The binder covers a surface of the bacterial ribonuclease VapC where a helix displaying tryptophan, glycine and aliphatic side chains runs beside two proline-containing loops, with charged and polar residues around the rim. The binder is a helical miniprotein of 74 residues, and it meets this surface mainly through its third and fourth helices and the loop between them.

Target sequence: MYLLDTNVVSETRLPQTGNRNVLSWLDSVSPASLYLSAVTEYELELGVLMKERKDGQSAARHRLWLEGVRDAFSGRILPILPETARLCASLNVPDGRPFAGALIAATALHHGLTVVTRNERNFAVPGLGVLSLFR

Starting binder sequence: DARERAQRAARSLSRELRRESGSPVFDEIERLVPRLSQIDAALLFVALVGVQINGEDLSEVAEQQLARVRRRLQ

In silico complex, binder last:
């Protein structure tokens, strides 16, 4: 069972030119084993909203893409719970991590998921399984 | 239902890409969509929209997506 980092999800927007390791791996696993964090939901929505402000016509396809992602992950977008927040805080002591990454890590730990990411150093956390597919 | 909605979206976009590209491979993709699960139909839709966003080579992508759909149906 895997929790996808936001960049891994975004790679699906590039079916031909995207990273072959990422896309081949995504094809090799059951889609039902893939989860997203509510943090990823926030990051993707923010990106589309920003694009809509700049150019609403060109953004229409990005909105459709995001709706498709939500359909594909329906029921597998995990919330931030009080337990997740406490775990996230503990990951930022003594040294802070970027907030979004810390929340993704905490979500994965809470649910026993392996994080799939570009850079496993950002998820070097005791007890956390990490799979890096980028080079 | 969610499966039918995802399948309709994927079929509709496949027909659109058939018209844009002229590639008969999209006809085969469209024919196979009713066999896909809701998740796989939604993932196909995501990939096809990505093609339109990025202006990728429709002929090459058609072959890649057909191969992917066939693997999912095995």

All the structures and binding outcomes here are computed, with no measured affinities behind them.

The first variant, Val46Trp, is predicted to impair binding severely. Val46, in the binder's third helix, sits against Trp65, Gly68 and Val69 of the target. Glycine leaves a shallow hollow that suits a valine but probably cannot hold an indole, and the variant cannot be placed on the target with confidence.

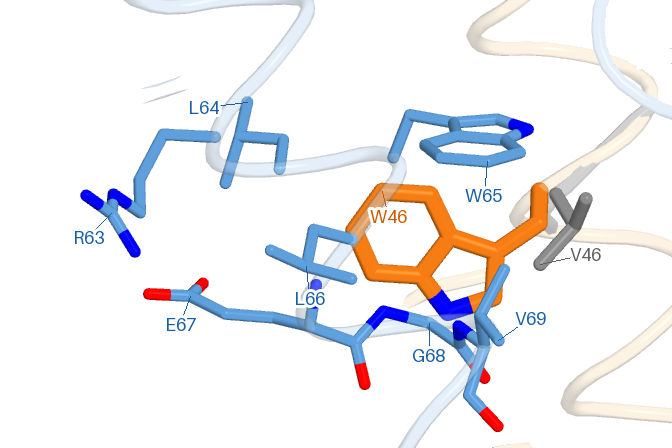
Val46Trp laid onto the earlier design's pose, with the old side chain gray, the new one orange and target residues, including Trp65, Gly68 and Val69, blue. Each close-up shows one of several predicted models, with close polar atoms joined by dashes; the text counts only contacts that most of the models share.

Val61Trp ranks worse than the starting design. This valine, on the binder's fourth helix, rests against target Gln16. No reliable complex emerges with tryptophan, which may be too bulky to lie so close to the target loop.

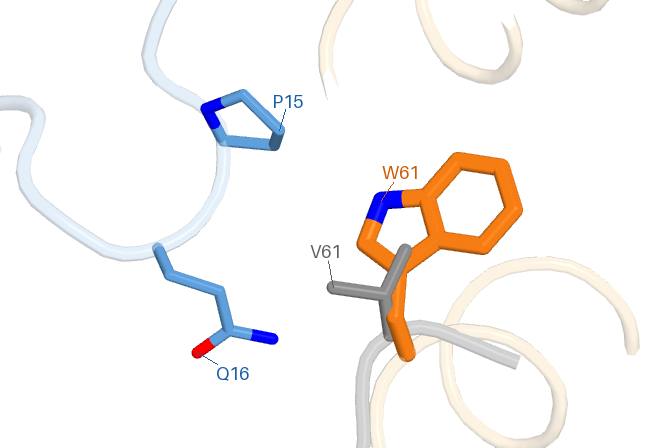
Val61Trp beside target Pro15 and Gln16.

For Val46Pro/Val51Gly, the predicted effect is strongly negative. Binder Val51 only grazes target Pro15, whereas Val46 is central to the interface, and a proline there would remove a backbone hydrogen bond and strain the helix. That makes proline the likelier culprit, though the binding mode is uncertain and this variant alone cannot separate the edits.

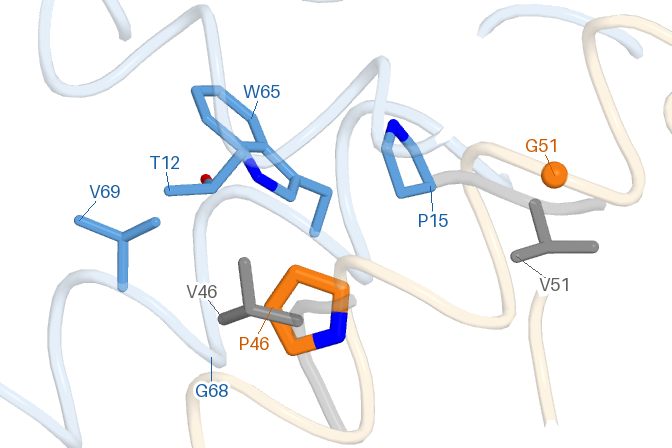
Val46Pro/Val51Gly with target Thr12, Pro15, Trp65, Gly68 and Val69.

Val46Asp/Glu60Asp is expected to reduce affinity greatly. One edit puts a carboxylate into the nonpolar hollow, and the other shortens a fourth-helix side chain that hydrogen bonds to target Gln16. Stripping water from a buried charge is a plausible cost, but with two edits and no dependable structure it remains an inference.

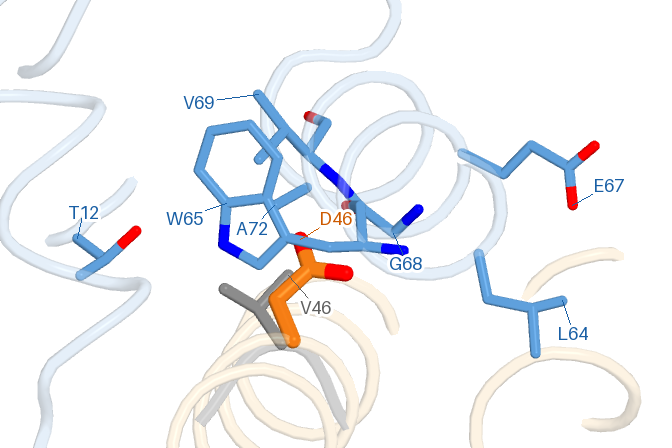
Val46Asp laid onto the earlier design's pose, near target Trp65, Gly68 and Val69.

Ile39Ala/Glu60Ala ranks far better and becomes the best design so far, so both alanines are carried forward. Binder Ile39, early in the third helix, lay against target Pro31 and Ala32, and alanine keeps the Pro31 contact. Ala60 gives up the hydrogen bond to target Gln16 and hardly reaches that residue. These reduced contacts do not explain the gain. A smaller residue at 39 might let the helix settle, and alanine favors helices generally, but neither edit can be credited alone.

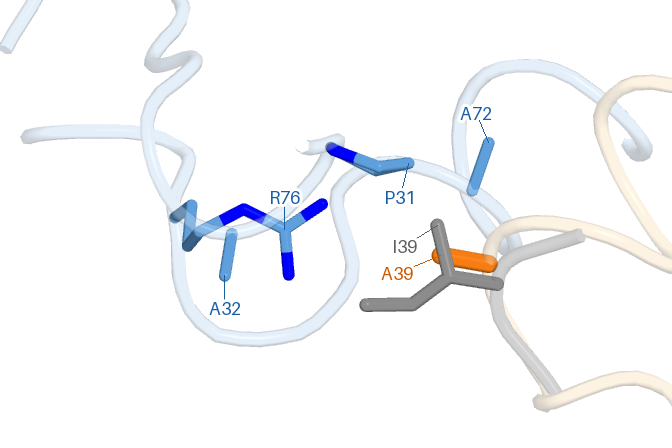
Ile39Ala with target Pro31, Ala32, Ala72 and Arg76.

On this new background, Val49Arg is predicted to be damaging. The third-helix valine contacts target Arg61, Leu64 and Trp65. Arginine keeps all of these neighbors but brings its positive charge close to Arg61, and the repulsion probably outweighs the new contacts made by binder Gln52 and Ile53.

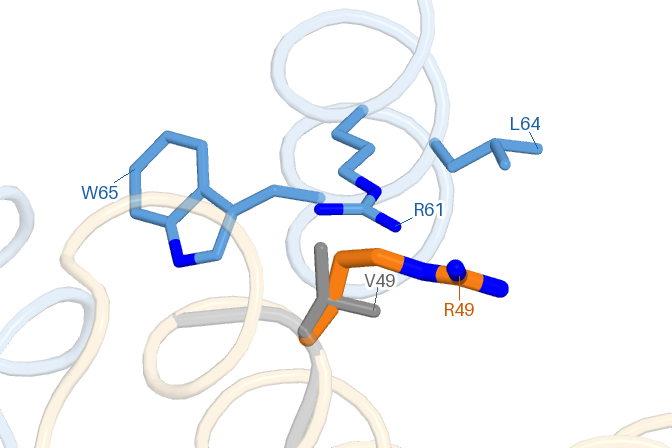
Val49Arg with target Arg61, Leu64 and Trp65.

Ala42Arg ranks far worse than the best design so far. The alanine's methyl group fits between the binder's third helix and target Asp71 and Ala72. One might expect arginine to pair with Asp71, but the complex becomes uncertain, suggesting too little room for a long side chain.

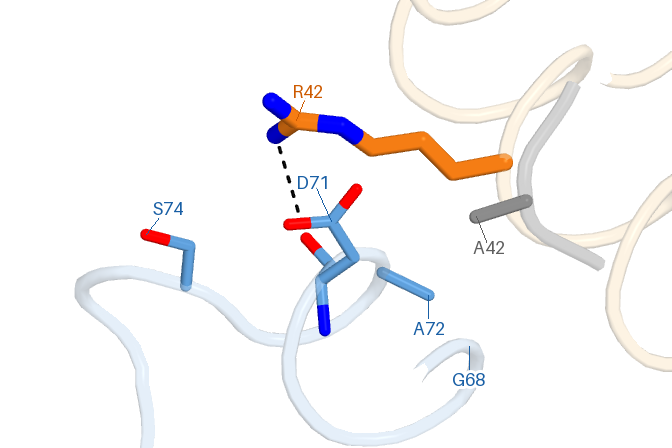
Ala42Arg with target Gly68, Asp71, Ala72 and Ser74.

The paired edits Arg68Ala/Arg71Lys are expected to reduce affinity sharply. Both arginines reach from the binder's fourth helix to form salt bridges with target Asp27. Alanine removes one charge, while lysine keeps the other with a different reach and geometry. Weaker pairing with Asp27 is a reasonable reading, although the variant has no trustworthy placement and each edit's share is unknown.

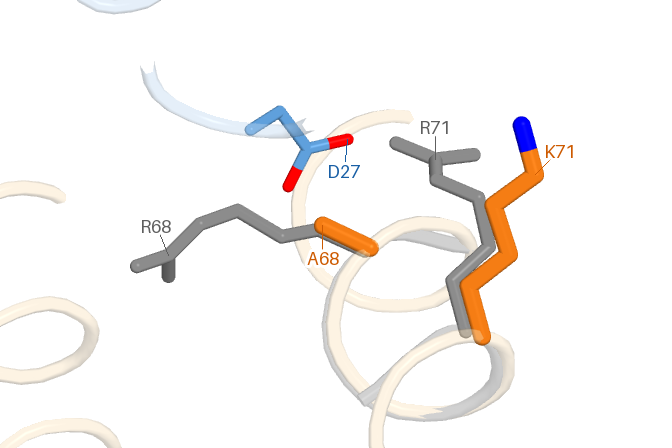
Arg68Ala/Arg71Lys laid onto the earlier design's pose, beside target Asp27.

Ala39Asp/Val49Arg is predicted to be highly damaging. Arg49 was already unfavorable alone, and adding Asp39 leaves the binding mode unresolved. The further loss suggests that a carboxylate is a poor replacement for the methyl group facing the nonpolar ring of target Pro31.

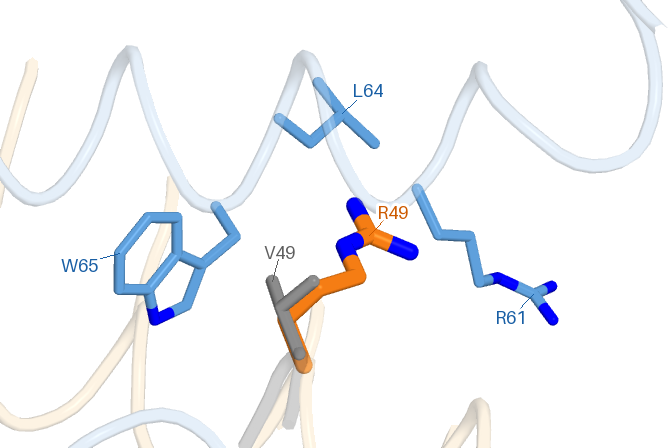
Val49Arg laid onto the earlier design's pose, with target Arg61, Leu64 and Trp65.

With Gln52Met, the predicted effect is large and negative. Binder Gln52, late in the third helix, lies along target Arg61. Methionine does too, and adds a backbone hydrogen bond, but binder Ala47 loses touch with target Pro15 and binder Asn54 with target Leu14. A neutral polar group may suit the arginine better, though the contacts hardly account for so large a loss.

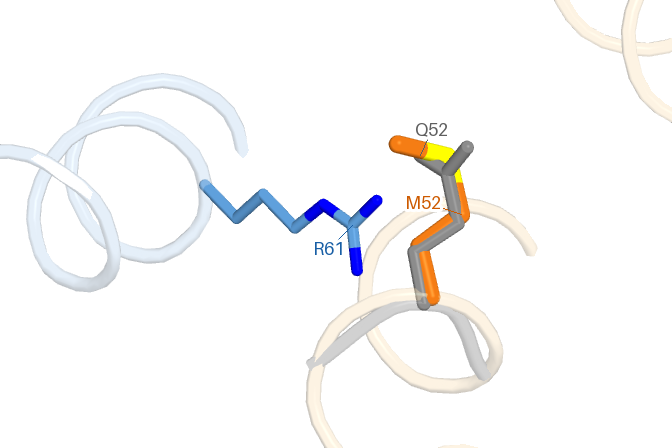
Gln52Met beside target Arg61.

Ile53Tyr is predicted to impair binding greatly. Near the end of the binder's third helix, isoleucine nestles among target Arg13, Arg61 and His62. A long, rigid tyrosine probably overfills this niche, and no convincing arrangement of the two proteins results.

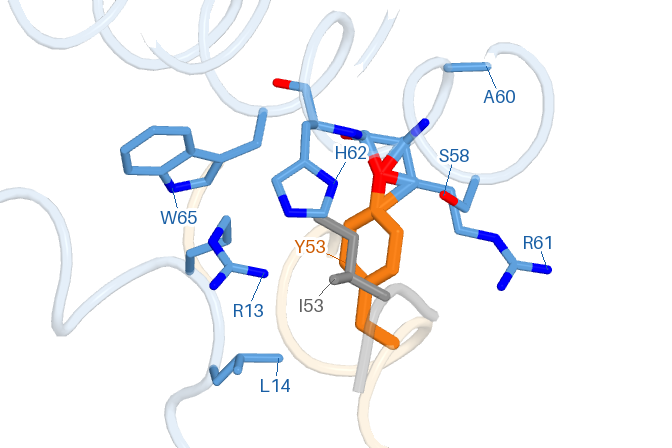
Ile53Tyr among target residues including Arg13, Arg61, His62 and Trp65.

The loop edit Asp57Tyr ranks much worse. Binder Asp57 hydrogen bonds to target Gln16 through its backbone, which tyrosine could in principle also do. The variant's docking is uncertain, so perhaps the aspartate helps shape the loop that presents this backbone.

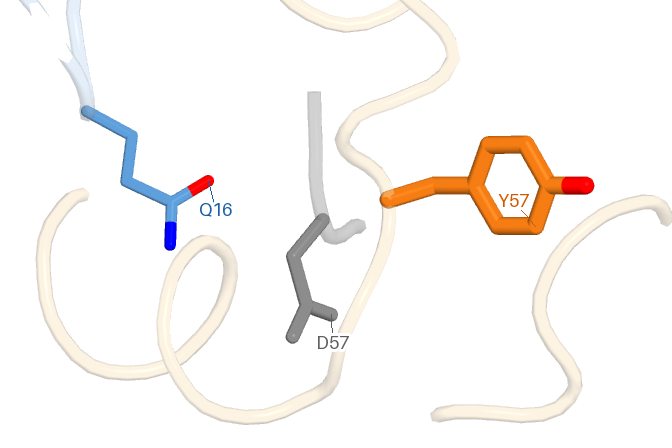
Asp57Tyr laid onto the earlier design's pose, near target Gln16.

Leu17Asn is expected to reduce affinity substantially. Neither residue, in the binder's first helix, makes steady contact with the target. Yet binder Gln38 loses its hydrogen bond to the backbone of target Asp71, and binder Ala47 and Arg72 lose their contacts with target Pro15 and Pro31, respectively. Such scattered changes suggest that leucine supports the fold that holds the binding helices in place.

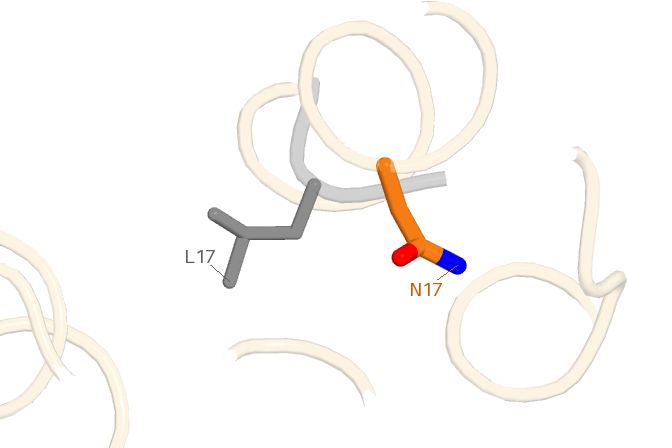
Leu17Asn, with the old binder laid onto the new pose and no target residue close enough to be drawn.

Asp40Gly/Gln64Met has a strongly negative predicted effect. Binder Asp40 only brushes target Pro31, and binder Gln64 lies at the fringe of target Pro15, Gln16 and Arg20. These light contacts explain little, and the new complex is poorly defined. Glycine might loosen the third helix, or methionine might suit the polar rim badly.

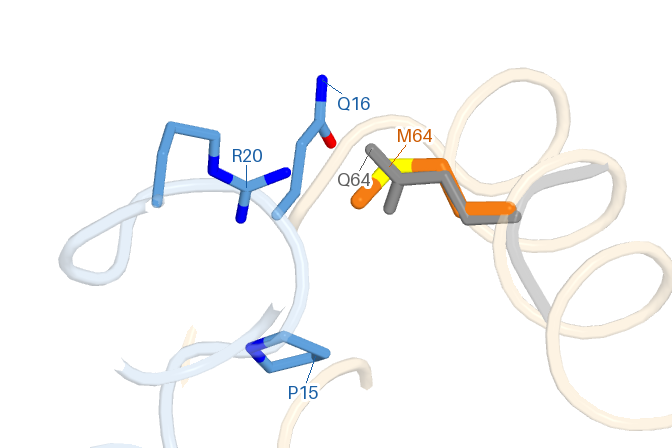
Gln64Met with target Pro15, Gln16 and Arg20.

Gln52Arg is predicted to be very damaging. The binder gains a backbone hydrogen bond to target Arg61, but the glutamine's close fit gives way to two neighboring positive charges. Repulsion probably contributes, although uncharged methionine also fared badly here, which points to a preference for glutamine itself.

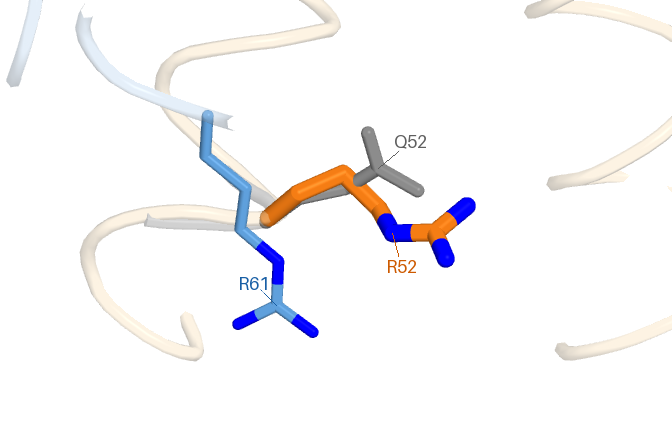
Gln52Arg beside target Arg61.

Val51Gly on its own is expected to enhance affinity greatly, and it joins the two alanines in the best design so far. Valine made only glancing contact with target Pro15, and glycine is similarly marginal to target Arg13 and Pro15. Elsewhere, binder Gln64 gains a hydrogen bond to target Gln16, while binder Ala47 and Val49 lose contact with target Pro15 and Leu64, respectively. Removing the branched side chain may let the binder reseat against the target loop, despite glycine's usual cost in a helix. It also implicates proline in the earlier Val46Pro/Val51Gly result.

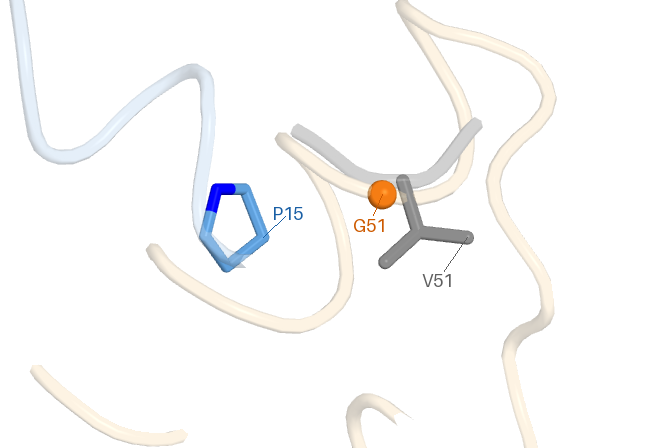
Val51Gly beside target Pro15.

Against that design, Leu43Gly/Phe45Ile ranks far worse. On the binder's third helix, Leu43 covered target Pro31 and Ala72, and Phe45 covered target Leu64 and Gly68. Their replacements scarcely reach Ala72 and Leu64. Lost hydrophobic burial is the likely cause, even though binder Val49 regains Leu64, but the penalty cannot be divided between the edits.

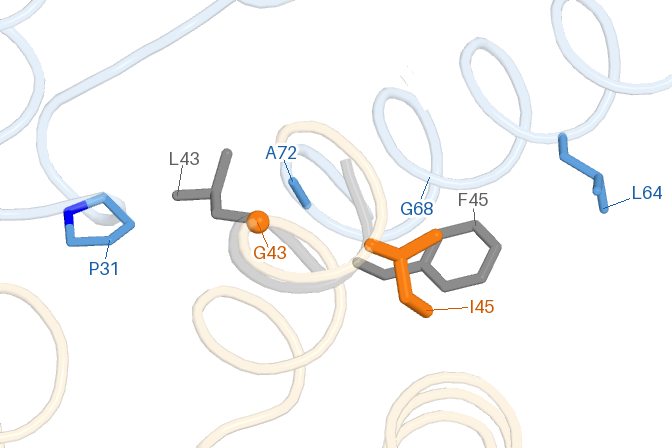
Leu43Gly/Phe45Ile with target Pro31, Leu64, Gly68 and Ala72.

Arg72Gln is predicted to impair binding. From the binder's fourth helix, arginine hydrogen bonds to the backbone of target Val29 and leans on Pro31. Glutamine, probably too short, only skims them. Binder Val46 also loses contact with target Thr12, and binder Gln64 its hydrogen bond to the backbone of target Pro15.

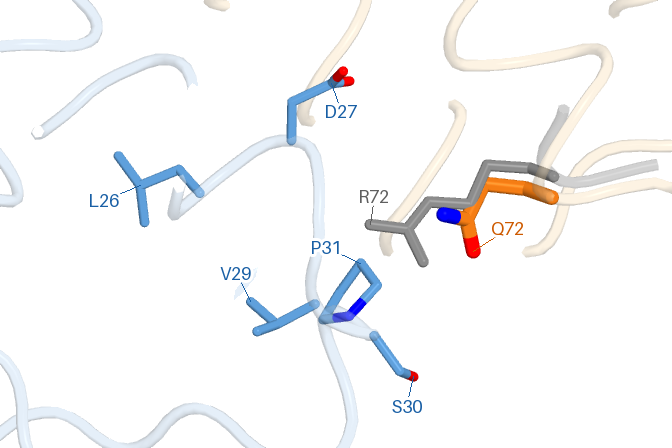
Arg72Gln with target residues including Asp27, Val29 and Pro31.

For Glu56Thr, the predicted effect is negative. This glutamate in the binder's loop lies over target Pro15 and Gln16, hydrogen bonding to the backbone of Gln16 and Thr17 and to the Thr17 side chain. Threonine still touches Gln16 but makes none of these bonds, presumably because it lacks both the reach and the carboxylate.

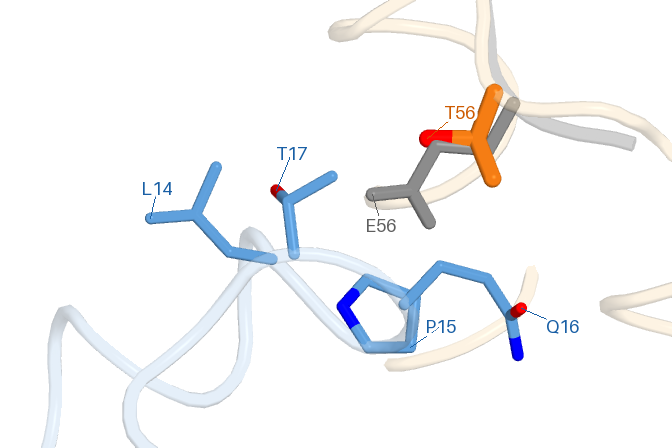
Glu56Thr with target Leu14, Pro15, Gln16 and Thr17.

The best design overall is Ile39Ala/Val51Gly/Glu60Ala, which ranks far better than the start and has a confidently predicted interface.

Final binder sequence: DARERAQRAARSLSRELRRESGSPVFDEIERLVPRLSQADAALLFVALVGGQINGEDLSAVAEQQLARVRRRLQ

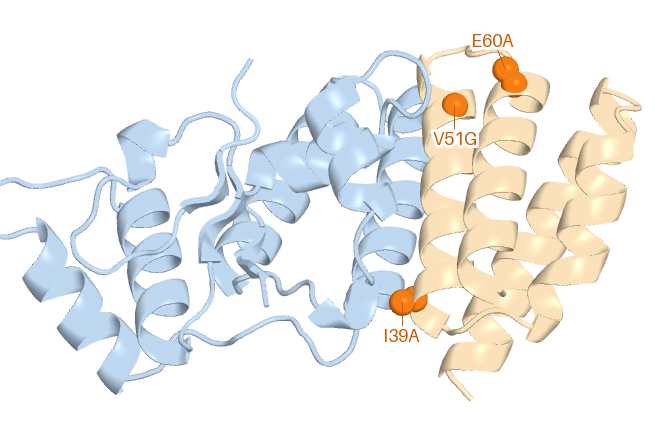
The whole final complex, with the target pale blue, the binder pale orange and the Ile39Ala/Val51Gly/Glu60Ala positions as orange spheres.

The predictions favor a binder whose third helix presents a closely fitted nonpolar face: a small Ala42, a compact Val46 over target Gly68, the larger Leu43 and Phe45 to either side, and aliphatic Val49 and Ile53 near target Arg61. They also favor glycine at binder position 51 and alanines at 39 and 60, the latter two judged only as a pair.

Around that face, the preferred binder has glutamine at 52, valine at 61, and polar side chains long enough to reach the target's loops: Glu56 to Gln16 and Thr17, Gln64 to Pro15 and Gln16, and Arg72 to the Val29 backbone. It keeps the Arg68 and Arg71 pair near target Asp27, along with its own Leu17 and Asp57, which may support its shape. The predictions argue against bulky side chains at binder positions 42, 46, 53 and 61, proline or charge within the nonpolar face, and positive charge next to target Arg61.